The binder covers a surface of an archaeal dihydroneopterin aldolase made of helical stretches and adjoining loops, where nonpolar side chains lie among acidic ones. It is a nanobody, numbered sequentially along its chain rather than by an antibody scheme. All structures and outcomes here are model predictions, untested by experiment.

Target sequence: MMSSTEKGESMLEDPLAVLLQRRGVTGVTTLALRDHVVEMELGILPEEQDRTQRIRFDVELHLIGAAAPAEDQIDQVLDYDFIIATIDAAAAGGRTNLLETVVADMLDTYMLPHEVEAASVTATKLDVYDGDAEVGCRMIRIRD

Starting nanobody: EVQLVESGGGLVQAGGSLRLSCVASGIILDSNKMAWYRQPPGNERDWVATIVGGYTLYADSVKGRFTVSRDNAKNTLYLQMNSLEPEDTATYYCWDQWYRIWGQGTLVTVSS

A model of the two together, with the target as the first chain:
């Protein structure tokens, strides 16, 4: 009955961003890539062998320290090319048995820059069950 | 067989420079995620720099002083280290994520 926007942007925010806010993390900039589809060799099922399948990636990086760029320089700033390069490297890496392994490896990379306070990777198999269902894995890392 | 071999380490005075090489054999370097790590004496292995595709990342302690690069024609990953400090003393290791292999390491000693 009363407004669903009582907490400002909470209805539109990613749950990880809300969690960071509750932990008192301020000055967060989120870089997000949605609906990036690549073909990968992945899986252990017989019907997955000798073929690629479409995997959709959704990635969010939550950065600290980007609130007021003191210099407009490109060499020190994380951007969407970092997100895409990591996905493309995973896709080029040959057959992997588990989607969870791919996602964990990607999070290891995304958490390397100190500026990344938290990251979320969702990977979705699009071609399982003749396309009648989507199954996937989502992992979140938060800097300790 | 897949192998990484580091070279270029040695003794250098503070403020000096070294260039490390990591030559890969049995694989083709392209957009693989590769990295440099270092292990100071008596300490754990620490991340130094990563290259993934053409994108490069650095630990805060080496930003502005170290540059990672890759020459795919030579199947070689490089680490250019400038303005070296005694704290940079460590064995430096090359890592490739595709094959999950380490090199044998090359020792860098920076004297004051």
């Amino acid at each position: 009955m009363m407004s669903s926007t009582e907490k400002g942007e909470s209805m539109l925010e990613d749950p990880l961003a809300v969690l960071l806010q509750r932990r008192g993390v301020t000055g967060v900039t989120t870089l997000a890539l949605r609906d990036h589809v690549v073909e990968m060799e992945l899986g252990i099922l017989p019907e997955e062998q000798d073929r690629t399948q479409r995997i959709r990636f959704d990635v969010e990086l939550h950065l600290i320290g980007a609130a007021a760029p003191a210099e407009d320089q490109i060499d020190q700033v994380l951007d969407y090319d970092f997100i895409i390069a990591t996905i493309d490297a995973a896709a080029a890496g040959g057959r992997t048995n588990l989607l969870e392994t791919v996602v964990a490896d990607m999070l290891d990379t995304y958490m390397l820059p100190h500026e990344v306070e938290a990251a979320s990777v969702t990977a979705t198999k699009l071609d399982v069950y003749d396309g009648d269902a989507e199954v996937g894995c989502r992992m979140i890392r938060i800097r300790d | 067989e897949v192998q990484l071999v580091e070279s270029g380490g040695g003794l250098v005075q503070a403020g000096g420079s070294l260039r490390l090489s990591c030559v890969a054999s049995g694989i083709i370097l392209d957009s693989n995620k590769m990295a440099w790590y270092r292990q100071p004496p008596g300490n754990e292995r620490d991340w130094v720099a990563t290259i993934v595709g053409g994108y490069t990342l650095y630990a805060d302690s080496v930003k502005g002083r170290f540059t990672v690069s890759r020459d795919n024609a030579k199947n070689t990953l490089y680490l250019q280290m400038n303005s070296l400090e005694p704290e940079d003393t460590a064995t430096y290791y090359c890592w490739d994520q595709w094959y999950r292999i380490w090199g044998q390491g090359t020792l860098v000693t920076v004297s004051s």

Each trial changes the nanobody and compares it with the reference, the best design up to that point.

## Trial 1: position 33

What does Lys33Gln do in CDR1?

Result: Predicted binding is much stronger, and the variant becomes the reference. Lysine and glutamine both touch and hydrogen-bond to target Thr109, while binder Val52 gains contact with target Ala85. A shorter, neutral side chain may fit more easily, but the contacts hardly explain so large a gain.

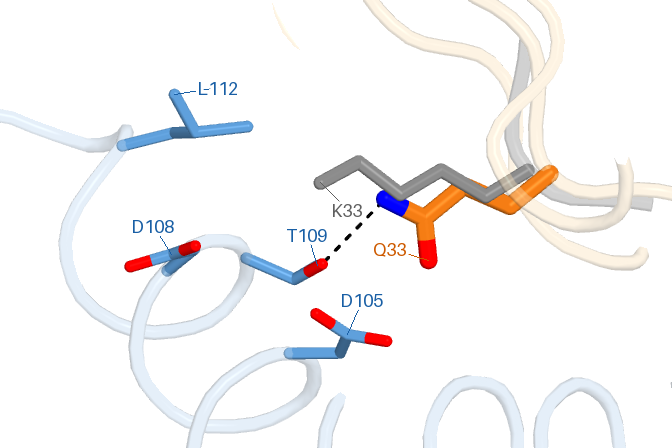
Lys33Gln near target Asp105, Asp108, Thr109 and Leu112, with the old side chain gray, the new one orange and target residues blue. Throughout, dashed lines are the polar contacts of just the one model drawn; the text follows the consensus of the predictions, so the two can differ.

## Trial 2: position 57

How does Leu57Ile fare in CDR2?

Result: The predicted effect is positive, and Ile57 joins the reference. Leucine meets target Phe82 and Pro113, and isoleucine adds Leu112. Branching nearer the backbone probably suits this hydrophobic patch. Binder Tyr55 also gains a hydrogen bond to the backbone of target Asp79.

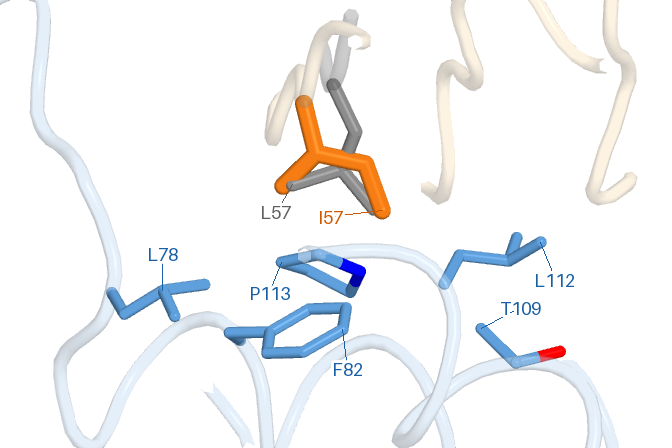
Leu57Ile with target Phe82, Leu112 and Pro113.

## Trial 3: position 53

What follows when Gly53Leu adds a side chain to CDR2?

Result: Predicted binding is about the same, so the reference stands. Glycine makes no lasting contact, whereas leucine lies against target Ala85, Asp88 and Ala89. The helix evidently has room for it, but covering more surface brings no clear benefit.

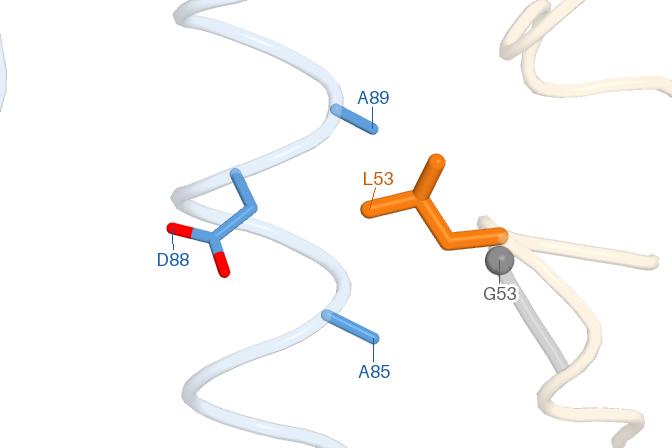
Gly53Leu beside target Ala85, Asp88 and Ala89.

## Trial 4: position 31

Does Ser31Asn in CDR1 make a difference?

Result: The predicted effect is neutral, and Ser31 stays. Serine only grazes target Ala89 and Ala92, and asparagine just brushes Ala89. Both small polar residues seem too peripheral to matter much.

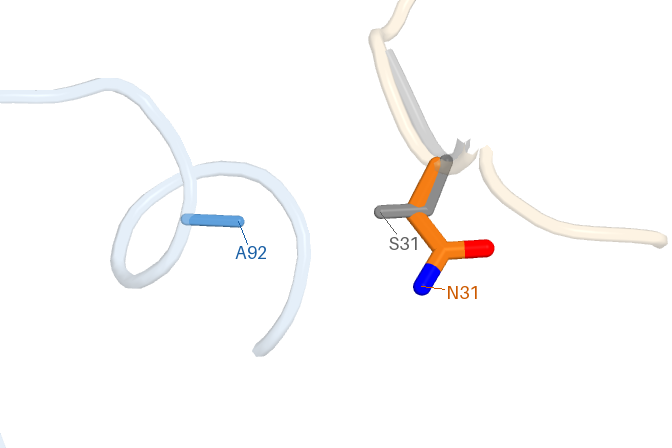
Ser31Asn near target Ala92.

## Trial 5: position 52

What happens with Val52Lys in CDR2?

Result: The predicted effect is strongly negative, and the change is dropped. Valine rests against target Phe82 and Ala85. With lysine, no reliable binding arrangement emerges, so its contacts are unknown. A long, charged side chain plausibly fits poorly on this nonpolar helix face.

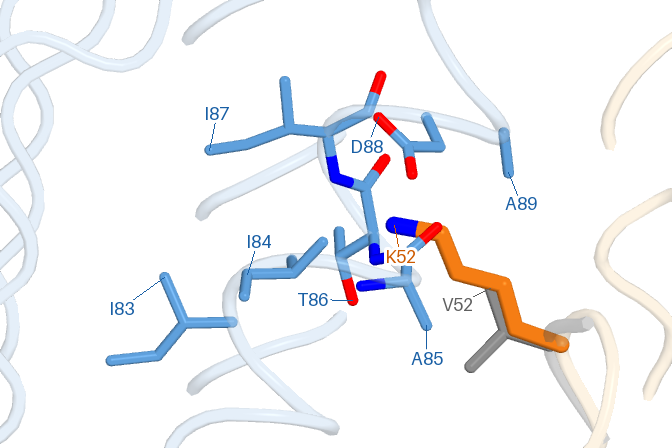
Val52Lys laid onto the earlier design's pose, beside the target stretch from Ile83 to Ala89.

## Trial 6: position 52

And Val52Pro at the same site?

Result: Predicted binding is much weaker, so Val52 remains. Proline keeps target Ala85 but loses Phe82. Elsewhere, binder Thr50 and Tyr55 gain contacts, but Ile57 leaves target Leu112, and the hydrogen bonds from binder Tyr55 to target Asp79 and binder Asp60 to target His114 disappear. Proline's constrained backbone may distort the loop, suggesting that nonpolar character alone is insufficient.

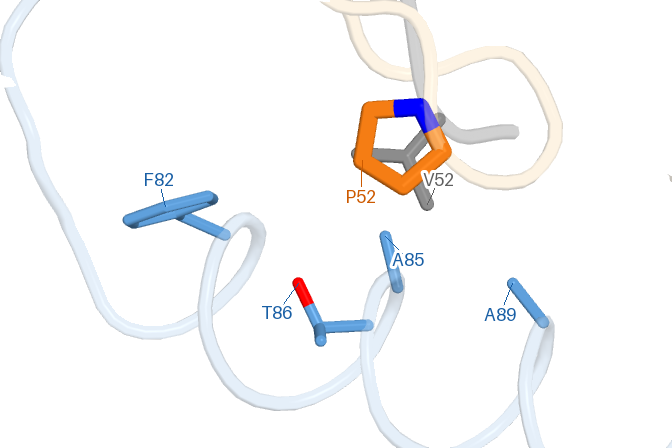
Val52Pro with target Phe82, Ala85, Thr86 and Ala89.

## Trial 7: position 100

What comes of Arg100Asn in CDR3?

Result: Predicted binding is essentially unchanged, and the reference keeps arginine. Its salt bridge with target Asp105 vanishes, and asparagine finds no steady partner. The ion pair apparently contributes little, perhaps because water competes for both charges.

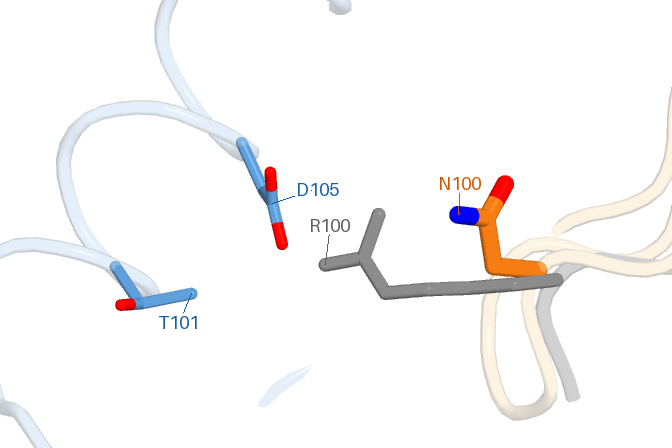
Arg100Asn near target Thr101 and Asp105.

## Trial 8: position 55

How does the design respond to Tyr55Gly in CDR2?

Result: The predicted effect is negative, and Tyr55 is retained. Tyrosine lies against target Leu78, Asp79, Asp81 and Phe82 and hydrogen-bonds to the backbone of Val77 and Asp79. Glycine keeps none of this. A broad ring with a polar tip seems well matched to this junction of loop and helix.

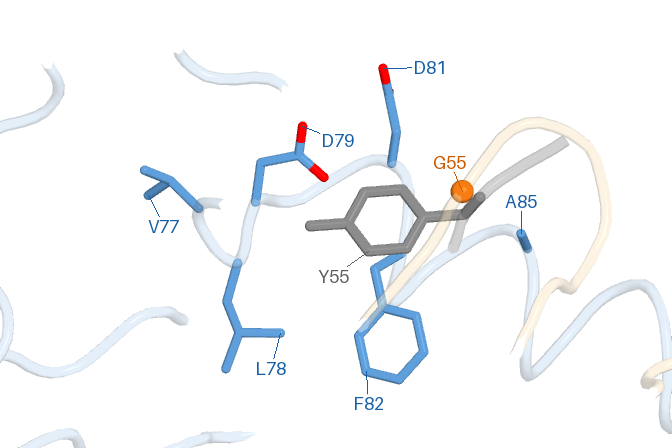
Tyr55Gly with target Val77, Leu78, Asp79, Asp81 and Phe82.

## Trial 9: position 57

What is the effect of Ile57Val in CDR2?

Result: Weaker binding is predicted, so Ile57 stays. Valine holds on to target Phe82 and Pro113 but loses Leu112, although binder Trp47 picks up Pro113. Valine branches like isoleucine but is a carbon shorter, so reach probably matters as well as shape.

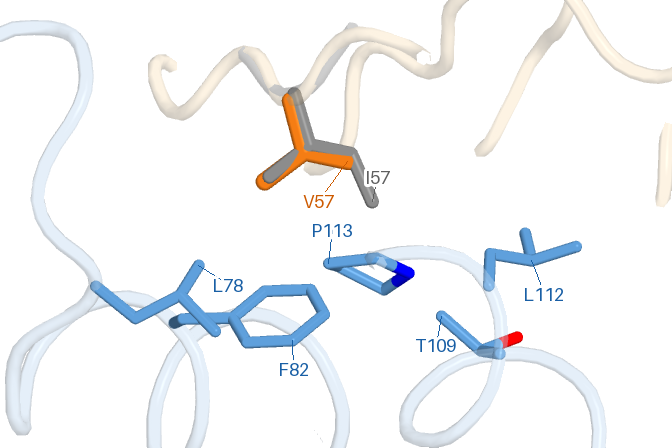
Ile57Val with target Phe82, Leu112 and Pro113.

## Trial 10: position 98

Where does Trp98Lys in CDR3 lead?

Result: The predicted effect is negligible, and the change is not adopted. Tryptophan touches target Ala92 and Gly93, and lysine only Gly93. Those tiny residues probably offer a large ring little to grip.

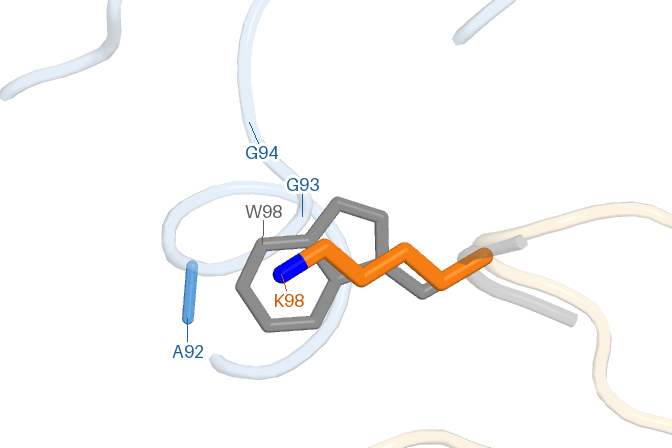
Trp98Lys beside target Ala92, Gly93 and Gly94.

## Trial 11: position 50

How does Thr50Ile in CDR2 turn out?

Result: Predicted binding is far weaker, and Thr50 is kept. Threonine only skims target Leu112. Isoleucine presses against Leu112 and Pro113, but the nanobody shifts. Binder Trp47, Val52 and Gln97 gain interactions, while Ile57 loses target Leu112, and the hydrogen bonds from binder Gln33 to target Thr109 and binder Tyr55 to target Asp79 break. The added bulk may push neighbours out of place.

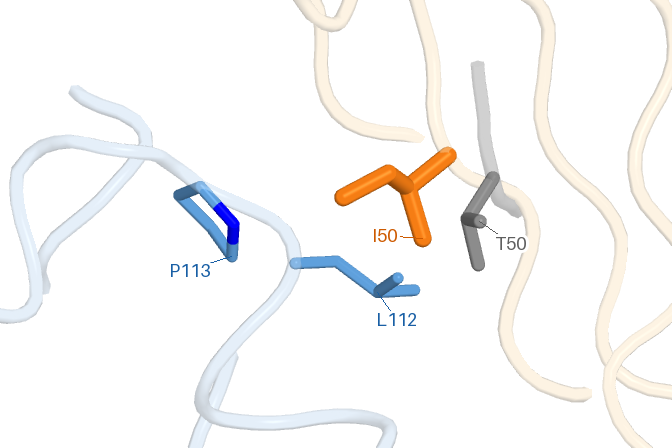
Thr50Ile with target Leu112 and Pro113.

## Trial 12: positions 33, 53 and 100

What do Gln33Val, Gly53Leu and Arg100Lys do together, across all three CDRs?

Result: The predicted effect is positive, and all three enter the reference. Val33 gives up glutamine's hydrogen bond to target Thr109 and only lightly touches Thr109 and Ala89. Leu53 adds contact with target Asp88 and Ala89, and Lys100 preserves the salt bridge to target Asp105.

Binder Asn32 now meets target Ala89 and hydrogen-bonds to its backbone, and binder Trp47 reaches target Pro113. Binder Tyr55 loses its backbone bond to target Asp79, while binder Asp60 and Trp98 leave target His114 and Ala92, respectively. CDR1 may sit better against the helix, but no single change can take the credit, and Gly53Leu alone was neutral.

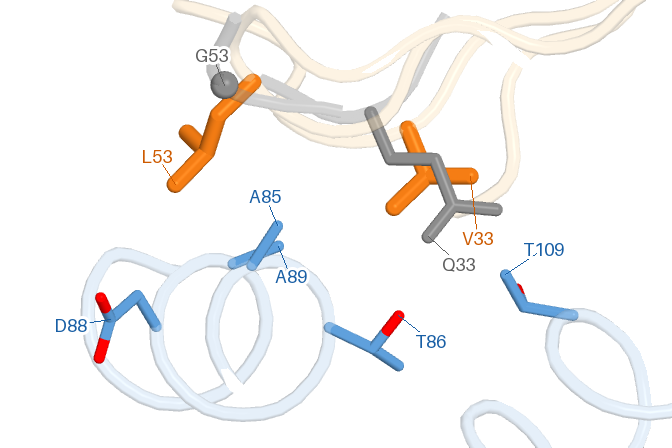
Gln33Val and Gly53Leu with target Ala85, Thr86, Asp88, Ala89 and Thr109.

## Trial 13: position 57

What does Ile57Phe bring to CDR2?

Result: The predicted effect is large and negative, leaving the reference as it is. Phenylalanine retains target Phe82 but loses Leu112 and Pro113. Binder Asn32 also parts from target Ala89, and binder Val52 from target Thr86. The rigid ring is probably too bulky for the space isoleucine fills.

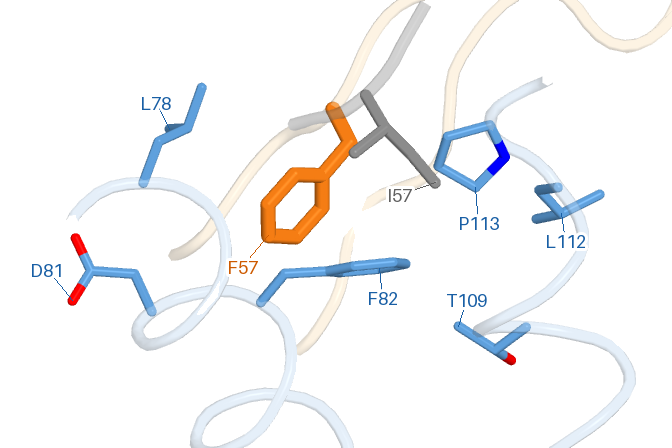
Ile57Phe with target Phe82, Leu112 and Pro113.

## Trial 14: position 100

Does Lys100His in CDR3 alter the outcome?

Result: Predicted binding holds level, and Lys100 stays. A hydrogen bond to target Asp105 replaces the salt bridge, and binder Trp98 gains contact with target Arg95. As with asparagine, a positive charge seems optional here.

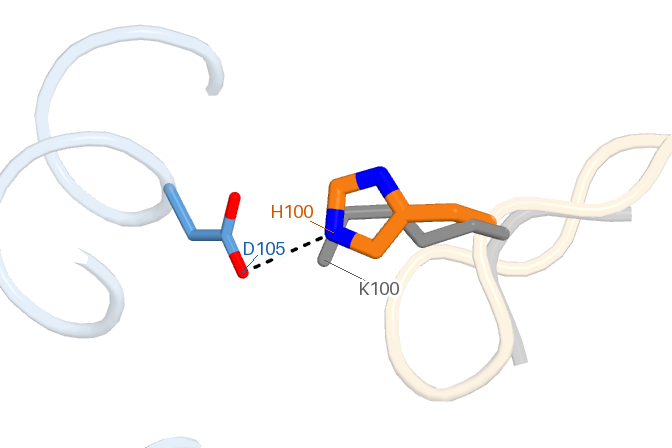
Lys100His beside target Asp105.

## Trial 15: position 97

What happens when CDR3 receives Gln97Leu?

Result: Predicted binding is weaker, so Gln97 remains. Glutamine touches target Asp105 and hydrogen-bonds to its backbone and to target Thr109. Leucine keeps the touch but cannot form those bonds, which likely explains the decline. Binder Asn32 also loses target Ala89, while binder Tyr55 regains its backbone bond to target Asp79 and cedes target Ala85 to binder Leu53.

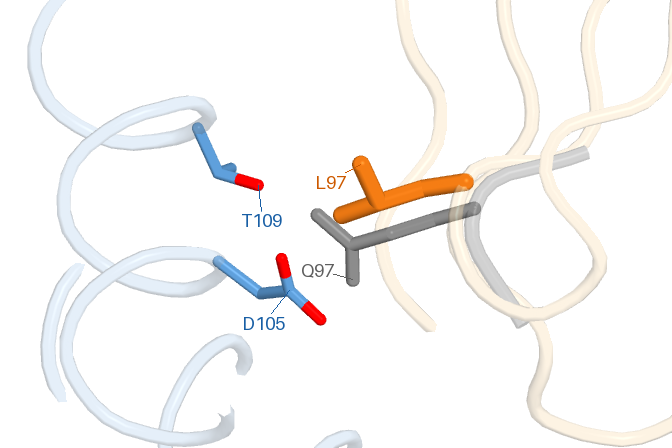
Gln97Leu with target Asp105 and Thr109.

## The resulting design

The best design overall comes from trial 12 and carries Lys33Val, Gly53Leu, Leu57Ile and Arg100Lys relative to the start. Its predicted binding is much stronger than the starting nanobody's, and its interface is modelled with confidence.

Final nanobody: EVQLVESGGGLVQAGGSLRLSCVASGIILDSNVMAWYRQPPGNERDWVATIVLGYTIYADSVKGRFTVSRDNAKNTLYLQMNSLEPEDTATYYCWDQWYKIWGQGTLVTVSS

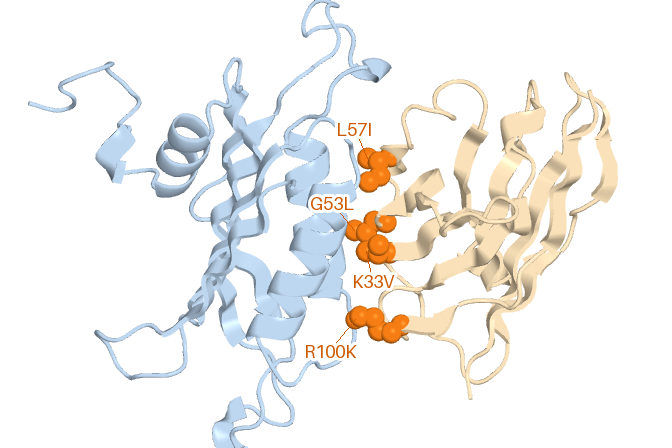
The whole final complex, with the target pale blue, the binder pale orange and side chains that differ from the start as orange spheres.

## What this target wants

The predictions favor a closely fitted CDR2 over the target's nonpolar surface. Binder position 57 does best with isoleucine, which spans target Phe82, Leu112 and Pro113 more fully than leucine, valine or phenylalanine. Position 52 suits compact, nonpolar valine against target Ala85 and Thr86. Position 50 favors small threonine beside target Leu112, which binder Trp47 also covers.

Around this core, the predictions favor tyrosine at binder position 55, whose ring meets target Asp81 and Phe82 while it hydrogen-bonds to Asp79, and glutamine at 97, bonding to target Thr109 and the Asp105 backbone. At binder position 33, neutral glutamine is preferred to lysine. Valine there is supported only within the combined change that brings binder Asn32 onto target Ala89. Binder positions 31, 53, 98 and 100 tolerate the alternatives tried.

The modelled outcomes argue against lysine or proline at binder position 52, isoleucine's extra bulk at 50, a shorter or aromatic residue at 57, removing the ring at 55, and a nonpolar replacement at 97. Here, an added contact or a salt bridge appears to matter less than a side chain that fits without displacing its neighbours.